# Designing an antibody Fv against the THUMP domain of a probable tRNA sulfurtransferase

Target, the THUMP domain of the probable tRNA sulfurtransferase from Macrococcus caseolyticus: EEIMKRISKVFGVHSVSPVVKVEKNIDQIKSSAVKLARDIDAPGVTFKVDAKRSDKGFPYDTFALQQELGGEILSNIEHLTVDVKNPDYKLLVEIRSDAAYLYSRV

Starting Fv, numbered sequentially along each chain: VH: EVQLVQSGAEVKKPGASVKVSCKASGYTFTNYYYHWVRQAPGQGLEWIGGIYAGNGKAFYRRKFQGRVTMTADTSTSTVYMELSSLRSEDTAVYYCARGLGPTSRAIAYWGQGTLVTVSS VL: DVQVTQSPSSLSASVGDRVTITCRSSQSLQLYGRIRFLSWYLHKPGKAPQLLIYEASKLQSGVPDRFSGSGSGTDFTLTISSLQPEDFATYYCQQNYSAPFTFGQGTKVEIK

The two are predicted to dock like this:
């Protein structure tokens, strides 16, 4: 498992968590994000939040989503730190017309 | 009531090892992160490392890497720190401590401390 | 490693005095919004350290409200609004953002 994750990073192969679909509600999105982050939390592990919006009516823009979710993760998860250039994990959130979709990838 | 009770003081010779225990009570042991912090005579507080009891994963300050091992025994609700190849400068009071909780990374609850004296 | 440096190293004060201790970090402890990864502790000889302030400004349960914390980024302050006899101790800041979770060198507050 650990060896495969390291090989994935070196050769550009990505492992992706199952996608979580939630209502377009900031509290549910935050809760889902923390749950995903808990699976990867360990000393020395870095992360970054990336956001996309195909629904431009959602009241949080991409930057606001990244700030809100990153802050929620950091306040609820013991070890993770941020690396915006070379994170060990990316947590992705996509706001679509029907729902919000969250997943993590290496 | 949150309690962390450490093992008693120890006197060791240079080159020996010491293993300090820290027994937790009053809460769910595996839900928390435990830290080890020491204070040598006349010095400030120094973080040594920590361990999450739920999965047994530990992280050590680089200067102790290779000499320190931290473990958690869920059956006895006890964390341990073992420091090997002891030197006179390892003489210190060693504290175990528990993190505040999931809403902060602060160290909130401290054991009483264990004096380790390293002398020839 | 992230370093934190306290000022002053020691001070003398009288009961009732307002005391201010500063802590400077080698890198920002405030990332993603308002979270500030800086804690303050009180330590007396023969006793375990006691958490006073976490996340720069949040008062730990059971700590008197004469203690307060402020600051952001790299610069943080602990304030004791009216020093009491039990407050003569050594104070430490600690960064909680990136392991190793380093402490400042300490500030000894002594009776004048």
């Amino acid at each position: 498992e650990e060896i495969m994750k390291r090989i994935s990073k070196v050769f550009g192969v990505h492992s992706v968590s199952p996608v979580v679909k939630v209502e377009k509600n900031i509290d549910q999105i935050k809760s889902s994000a923390v749950k995903l982050a808990r699976d990867i939390d360990a000393p020395g592990v870095t992360f970054k939040v990336d956001a996309k919006r195909s629904d431009k009516g959602f009241p949080y823009d991409t930057f606001a989503l990244q700030q809100e979710l990153g802050g929620e993760i950091l306040s609820n998860i013991e070890h993770l730190t941020v690396d915006v250039k070379n994170p060990d994990y990316k947590l992705l959130v996509e706001i679509r017309s029907d729902a919000a979709y969250l997943y993590s990838r290496v | 009531e949150v309690q962390l009770v450490q093992s008693g003081a120890e006197v060791k010779k240079p080159g020996a090892s010491v293993k300090v225990s820290c027994k937790a009570s009053g809460y769910t042991f595996t839900n928390y992160y435990y830290h080890w912090v020491r204070q040598a005579p006349g010095q400030g507080l120094e973080w040594i490392g920590g361990i999450y009891a739920g999965n047994g994963k530990a992280f050590y300050r680089r200067k102790f890497q290779g000499r320190v091992t931290m473990t958690a025994d869920t059956s006895t609700s006890t964390v341990y720190m073992e420091l090997s190849s002891l030197r006179s400068e390892d003489t210190a009071v060693y504290y175990c401590a528990r993190g505040l909780g999931p809403t902060s990374r602060a160290i909130a609850y401290w054991g009483q401390g264990t004096l380790v004296t390293v002398s020839s | 490693d992230v370093q934190v440096t306290q000022s002053p190293s020691s001070l003398s004060a009288s009961v009732g005095d307002r005391v201010t201790i500063t802590c400077r970090s080698s890198q920002s402890l405030q990332l993603y919004g308002r979270i500030r990864f800086l804690s303050w502790y009180l330590h007396k000889p023969g006793k375990a350290p006691q958490l006073l302030i976490y996340e720069a400004s949040k008062l730990q349960s059971g700590v008197p409200d004469r203690f307060s914390g402020s600051g952001s980024g790299t610069d943080f302050t602990l304030t004791i609004s009216s020093l009491q006899p039990e407050d003569f101790a050594t104070y430490y800041c600690q960064q909680n953002y990136s392991a190793p979770f380093t402490f400042g060198q300490g500030t000894k507050v002594e009776i004048k």

Every structure and outcome here is a computational prediction, and binding has not been measured.

## The VH loops around target E78

Q: VH Y33, in CDR-H1, lies against target E78 and H79. In CDR-L3, VL Y97 rests on target T81 and hydrogen-bonds to the V82 backbone, while VL S98 grazes T81. What does VH Y33->F / VL Y97->L / VL S98->I do?

A: The mutant ranks lower, so the starting design remains the parent sequence, the one on which new substitutions are made. No reliable binding pose emerges. Both tyrosine hydroxyls are gone, which may matter, but the substitutions cannot be judged separately.

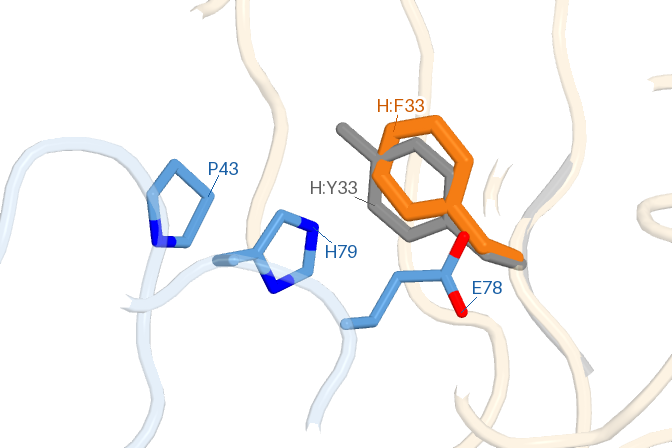
VH Y33->F overlaid on the parent pose, with the old side chain gray, the new one orange, and target P43, E78 and H79 blue. These views use one predicted model apiece and draw its polar contacts as dashes; the discussion ignores those that don't recur across predictions.

Q: VH Y33->K replaces the ring beside target E78 and H79 with a positive charge. How does this mutant compare?

A: The modelled interface deteriorates, and the Fv has no well-defined position. A nearby glutamate does not guarantee a salt bridge, and a flexible lysine probably replaces the ring's packing poorly.

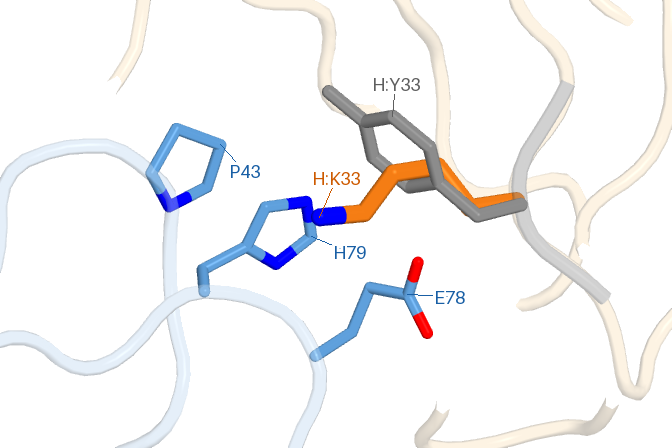
VH Y33->K overlaid on the parent pose near target P43, E78 and H79.

Q: VH F59, in CDR-H2, contacts target P43. In CDR-H3, VH S104 brushes target S75, and VH R105 lies along target E78 and hydrogen-bonds to the backbone of I77, E78 and L80. What follows from VH F59->V / VH S104->T / VH R105->S?

A: This combination ranks lower and cannot be placed with confidence. Serine is too short to reproduce arginine's backbone hydrogen bonds, a plausible cause, though losing the phenyl ring could also contribute.

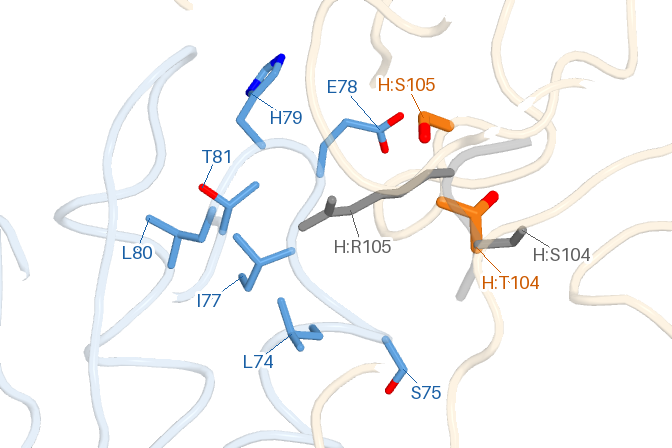
VH R105->S / VH S104->T overlaid on the parent pose beside target S75, I77, E78 and L80.

Q: VH G99, in CDR-H3, makes no consistent contact with the target. What is the effect of VH G99->R?

A: The modelled interface improves, and the substitution joins the parent sequence. VH R99 forms a salt bridge with target E78 and hydrogen-bonds to the backbone of target S75 and N76. These two residues end a helix, where exposed carbonyl oxygens probably suit a positively charged donor.

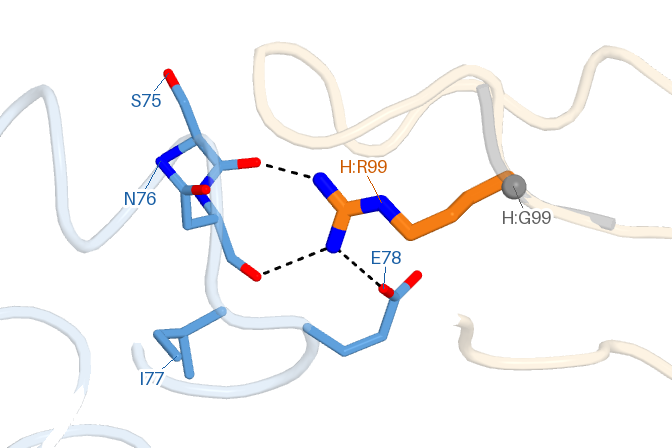
VH G99->R near target S75, N76, I77 and E78, with the previous Fv overlaid on the new pose.

## The target helix and the loop that follows it

Q: VL Y32, in CDR-L1, covers target Q67, G70, G71 and L74 on the helix and reaches V82. How does VL Y32->T fare?

A: It ranks far lower, with no dependable pose. Glycines leave a flat patch on a helix where a ring can lie close to the backbone, and the small, branched threonine probably cannot cover it.

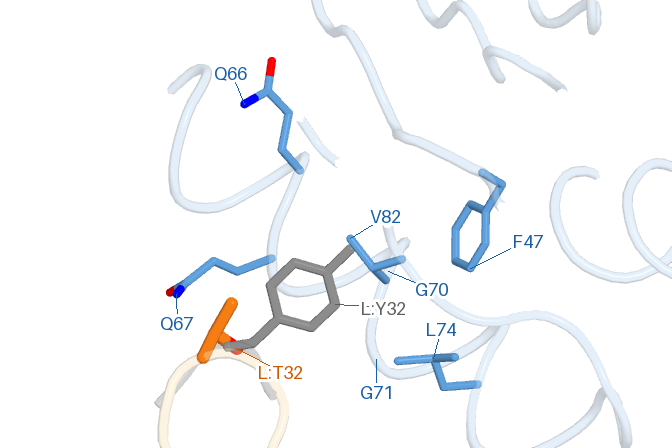
VL Y32->T with target Q67, G70, G71, L74 and V82.

Q: VH T103 skims target S75, VL Y97 contacts target T81 and the V82 backbone, and VL A99 sits against target P43. What happens with VH T103->H / VL Y97->L / VL A99->T?

A: The modelled interface deteriorates sharply, leaving the placement uncertain. Leucine has neither tyrosine's ring nor its hydroxyl, so VL Y97->L is a suspect, but once again it comes with other substitutions.

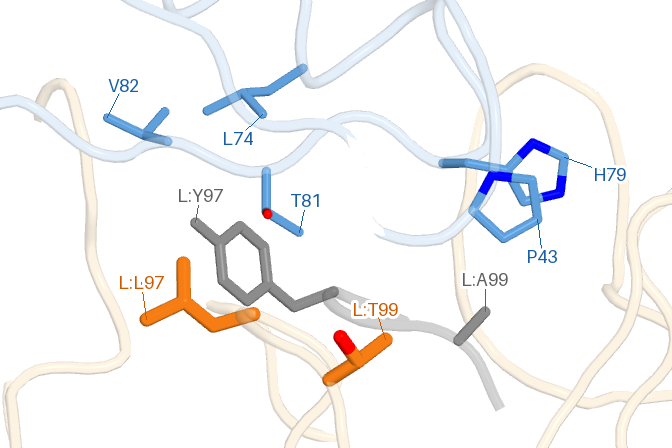
VL Y97->L / VL A99->T near target P43, T81 and V82.

Q: In the current parent sequence, VH Y33 also hydrogen-bonds to target H79, and the backbone bonds of VH R105 extend to target L74. VL Y97 still meets target T81 and V82. Where does VH Y33->H / VH R105->L / VL Y97->S rank?

A: Far lower, and no trustworthy complex is predicted. A leucine side chain cannot donate hydrogen bonds, and serine lacks tyrosine's reach. Several attachments to the same target loop are probably lost together.

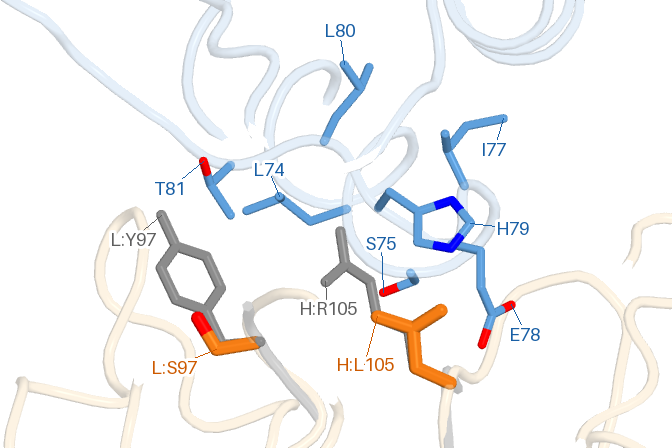
VH R105->L / VL Y97->S overlaid on the parent pose beside target L74, I77, E78, L80 and T81.

Q: VH S104 lightly touches target S75, VL F37 leans on target L74, and VL Y97 engages target T81 and V82. What comes of VH S104->T / VL F37->M / VL Y97->W?

A: The mutant ranks much lower and has no settled pose. Tryptophan is aromatic but bulkier than tyrosine, with its donor in a different place, while methionine is more flexible than phenylalanine. Either difference could disturb the fit.

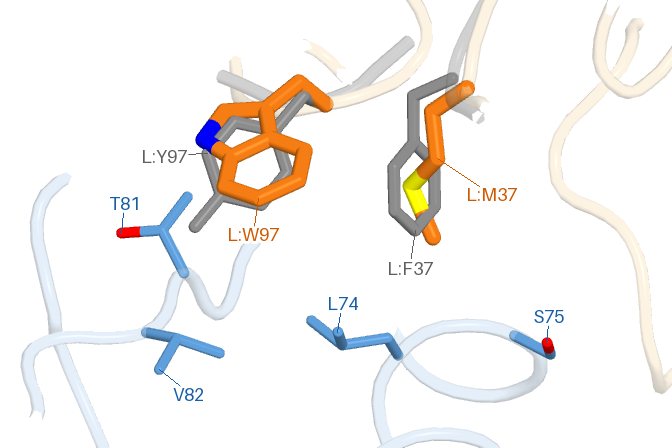
VL Y97->W / VL F37->M overlaid on the parent pose near target L74, S75, T81 and V82.

Q: VH R99 pairs with target E78 and bonds to the backbone of S75 and N76. What does VH R99->Y do?

A: The modelled interface deteriorates greatly, and the pose becomes unreliable. Tyrosine cannot form the salt bridge. Since the starting design has a defined pose with glycine here, the rigid ring may also fit badly.

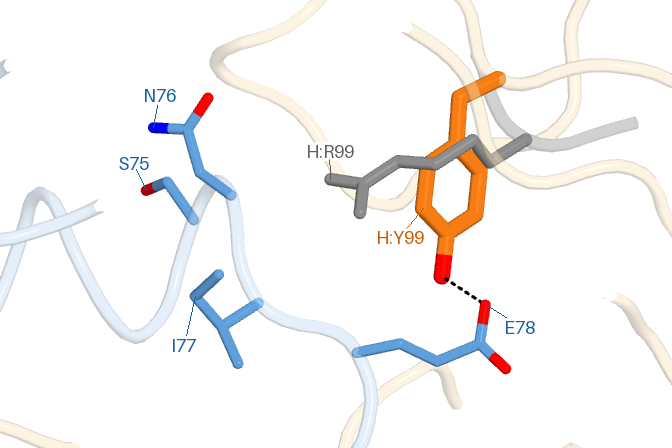
VH R99->Y beside target S75, N76, I77 and E78.

## The CDR1 loops and their CDR3 neighbours

Q: VH Y33 lies against target E78 and H79 and hydrogen-bonds to the latter. VH T103 grazes target S75, and VL I35 covers target G71. How does VH Y33->T / VH T103->H / VL I35->S compare?

A: It ranks lower. VH T33 contacts and hydrogen-bonds to target E78 but loses H79. VH H103 only skims target E72, S75 and N76, as VL S35 does G71 and S75. Elsewhere, VH S104 gains a backbone-to-backbone hydrogen bond with target S75, and VH R105 meets target H79. These gains apparently fail to offset the packing lost with the smaller side chains.

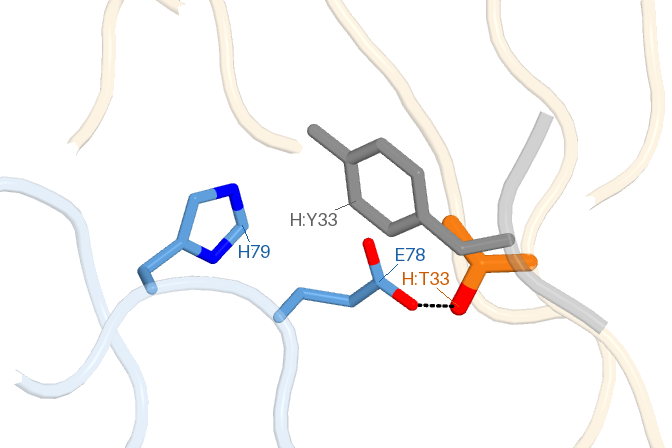
VH Y33->T with target E78 and H79.

Q: VL Y32->N puts an amide where the ring spans target Q67, G70, G71, L74 and V82. What is the result?

A: The modelled interface deteriorates severely, with no clear docking position. Like threonine, asparagine is small and polar, which suggests that hydrogen-bonding ability cannot replace a broad surface here.

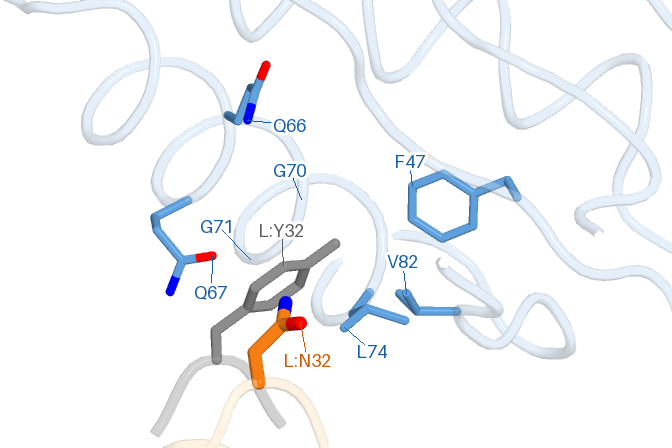
VL Y32->N near target Q67, G70, G71, L74 and V82.

Q: VH Y33 contacts target E78 and H79, VL Y97 meets target T81 and the V82 backbone, and VL S98 brushes T81. What about VH Y33->F / VL Y97->I / VL S98->M?

A: This mutant ranks far below the parent sequence and lacks a credible pose. None of the new side chains has a hydroxyl, so lost hydrogen bonds to target H79 and V82 are a possible cause, although neither is tested alone.

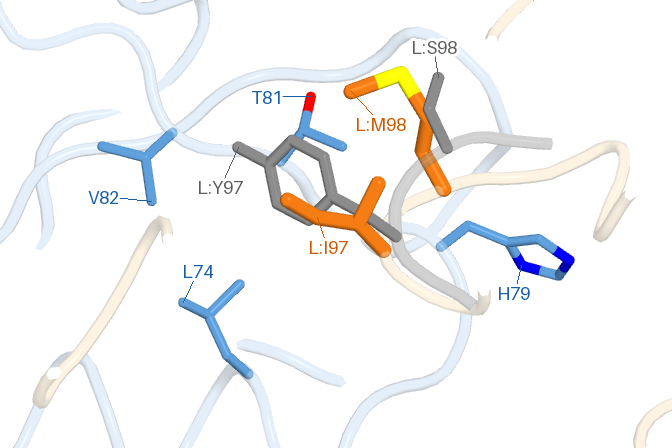
VL Y97->I / VL S98->M overlaid on the parent pose beside target L74, H79, T81 and V82.

Q: VH N31 has no stable target contact, VH R99 engages target S75, N76 and E78, and VL F101, in CDR-L3, rests against target E78 and H79. How does VH N31->D / VH R99->Q / VL F101->Y fare?

A: It ranks much lower, and its position on the target is unresolved. Glutamine can donate hydrogen bonds but is neutral and shorter than arginine. Losing the salt bridge would fit the VH R99->Y result, though the accompanying substitutions may share responsibility.

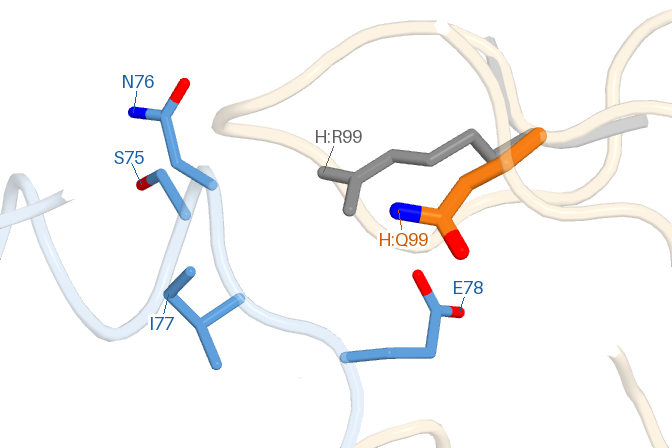
VH R99->Q overlaid on the parent pose near target S75, N76, I77 and E78.

## CDR-H2 and target R38 to P43

Q: VH Y52 lies against target R38, VH F59 contacts target A42, P43 and H79, and VH S104 just reaches target S75. What does VH Y52->R / VH F59->Y / VH S104->L do?

A: The modelled interface deteriorates. VH R52 forms salt bridges with target D41 and E78 but comes close to the positive R38. VH Y59 keeps the ring's contacts and adds a hydrogen bond to the target D41 backbone, while VH L104 remains marginal at target S75. Charge repulsion and lost tyrosine packing may outweigh the new bonds.

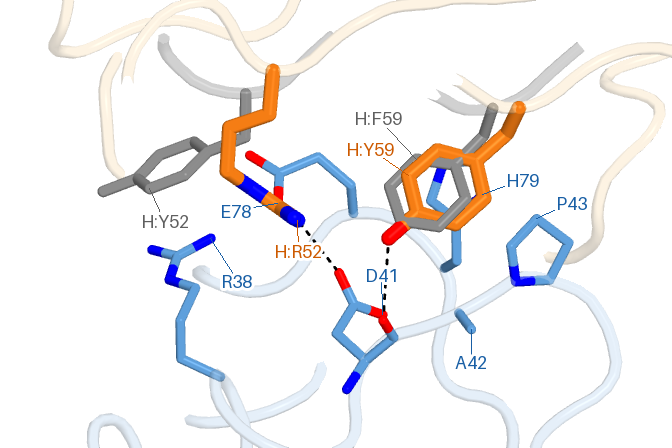
VH F59->Y / VH Y52->R with target R38, D41, A42, P43, E78 and H79.

## The VL loops around target L74

Q: VL I35, in CDR-L1, sits over target G71. What happens with VL I35->L?

A: The mutant ranks higher and becomes the parent sequence. VL L35 contacts both G71 and L74 of the target. Leucine branches farther from the backbone than isoleucine, which probably lets the same nonpolar volume fit the helix better.

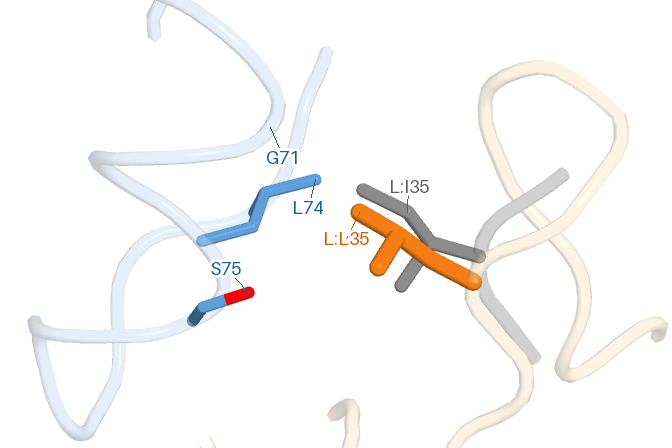
VL I35->L beside target G71, L74 and S75.

Q: VH S104 skims target S75, VL Q30 has no lasting target contact, and VL L31 touches target L74 and V82. What is the effect of VH S104->T / VL Q30->E / VL L31->V?

A: The modelled interface improves, and all three substitutions are carried forward. VH T104 still only grazes target S75, VL E30 makes no regular contact, and VL V31 keeps target L74 but loses V82. Farther away, VH Y33 trades its hydrogen bond to target H79 for bonds to R38 and D41 and gains contact with I77. Target N76 loses its packing with VH R99 and its bond to the VH P102 backbone. The local contacts do not explain the gain, which may reflect a shift in how the Fv sits.

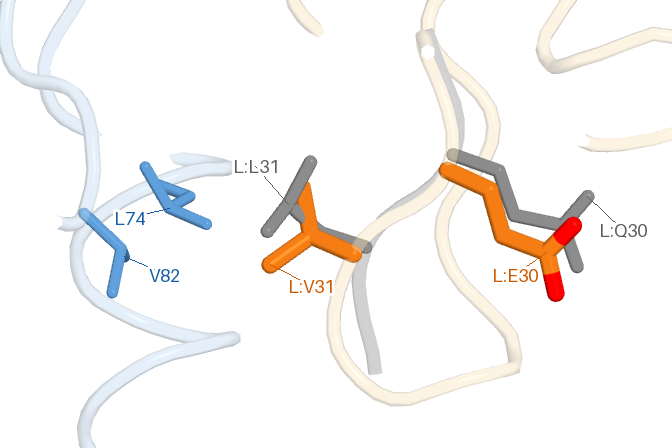
VL L31->V / VL Q30->E with target L74 and V82.

Q: VL Y32 now lies across target Q67, G70, G71 and L74. Where does VL Y32->R rank?

A: Far lower than the parent sequence. VL R32 makes only glancing contact with target Q67 and V82. VL L35 picks up contact with target L74, but VL F37 loses it, and VH Y33 loses its packing against target H79 and its bond to the E78 backbone. Together with threonine and asparagine, arginine suggests that this patch needs a flat ring, which length alone cannot replace.

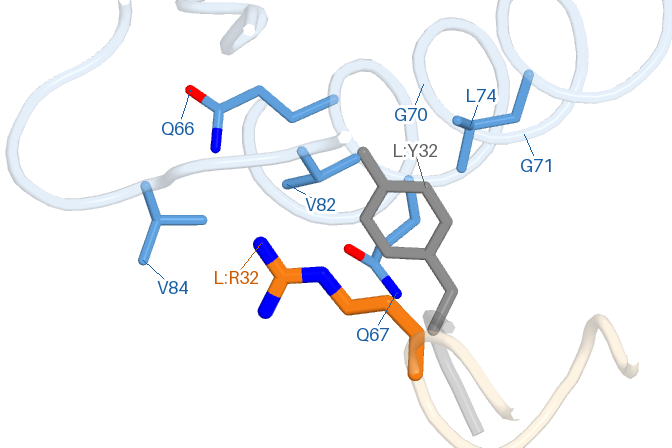
VL Y32->R near target Q67, G70, G71, L74 and V82.

Q: VL Y97 contacts target L74 and T81 and bonds to the V82 backbone. VL S98 brushes target T81, and VL F101 meets target E78 and H79. What follows from VL Y97->A / VL S98->Q / VL F101->Y?

A: The modelled interface deteriorates steeply, and no convincing pose remains. Alanine removes most of the tyrosine side chain, a likely cost, but the added hydroxyl at VL 101 or the longer VL Q98 could also interfere.

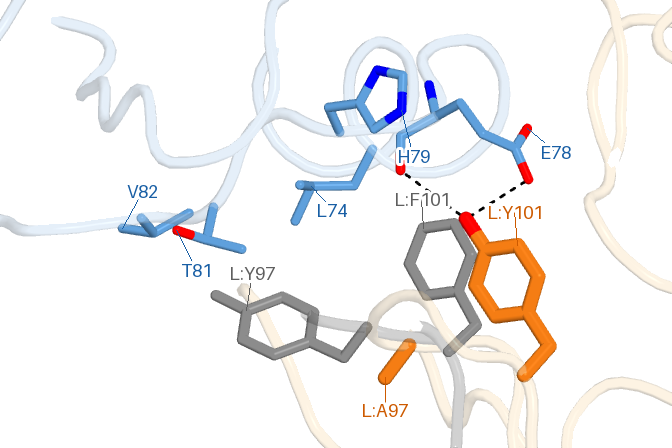
VL F101->Y / VL Y97->A overlaid on the parent pose beside target L74, E78, H79, T81 and V82.

## The whole interface

The best design carries VH G99->R / VH S104->T / VL Q30->E / VL L31->V / VL I35->L. It ranks far higher than the start, and its interface is predicted with confidence.

Final sequence: VH: EVQLVQSGAEVKKPGASVKVSCKASGYTFTNYYYHWVRQAPGQGLEWIGGIYAGNGKAFYRRKFQGRVTMTADTSTSTVYMELSSLRSEDTAVYYCARRLGPTTRAIAYWGQGTLVTVSS VL: DVQVTQSPSSLSASVGDRVTITCRSSQSLEVYGRLRFLSWYLHKPGKAPQLLIYEASKLQSGVPDRFSGSGSGTDFTLTISSLQPEDFATYYCQQNYSAPFTFGQGTKVEIK

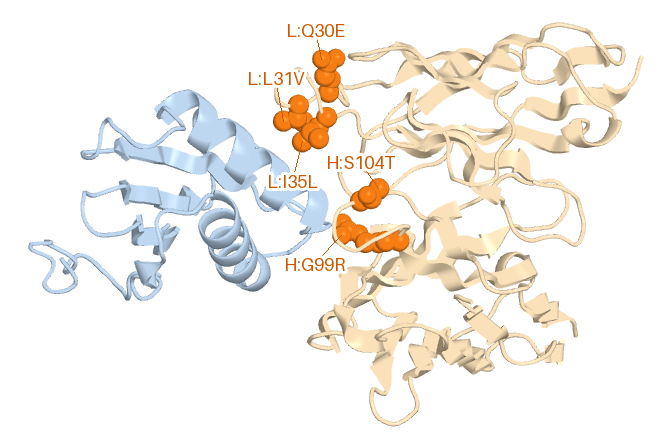
The final complex, with the target pale blue, the Fv pale orange, and side chains that differ from the start as orange spheres.

The predictions favor long, positively charged donors where the target helix turns into a loop. VH R99 reaches the target S75 and N76 backbone and pairs with E78, while VH R105 bonds to the backbone of target L74, I77, E78 and L80. Only VH R99 is supported by single substitutions.

Over target G70, G71 and L74, they favor the aromatic VL Y32 with nonpolar neighbours: leucine rather than isoleucine at VL 35, alongside VL V31 and F37. Along the loop, VH Y33 and VL F101 supply rings against target E78 and H79, and VH H35 hydrogen-bonds to E78. VL Y97 combines packing with a bond to the target V82 backbone, and every mutant replacing it ranks lower, although none changes it alone. Across target R38 to P43, VH Y52 and F59 provide further aromatic packing, and VH K57 bonds to the D41 backbone.

The predictions argue against small polar residues or arginine at VL 32, lysine at VH 33 and neutral residues at VH 99. More tentatively, they discourage giving up VH R105 or VL Y97, or placing a positive charge beside target R38.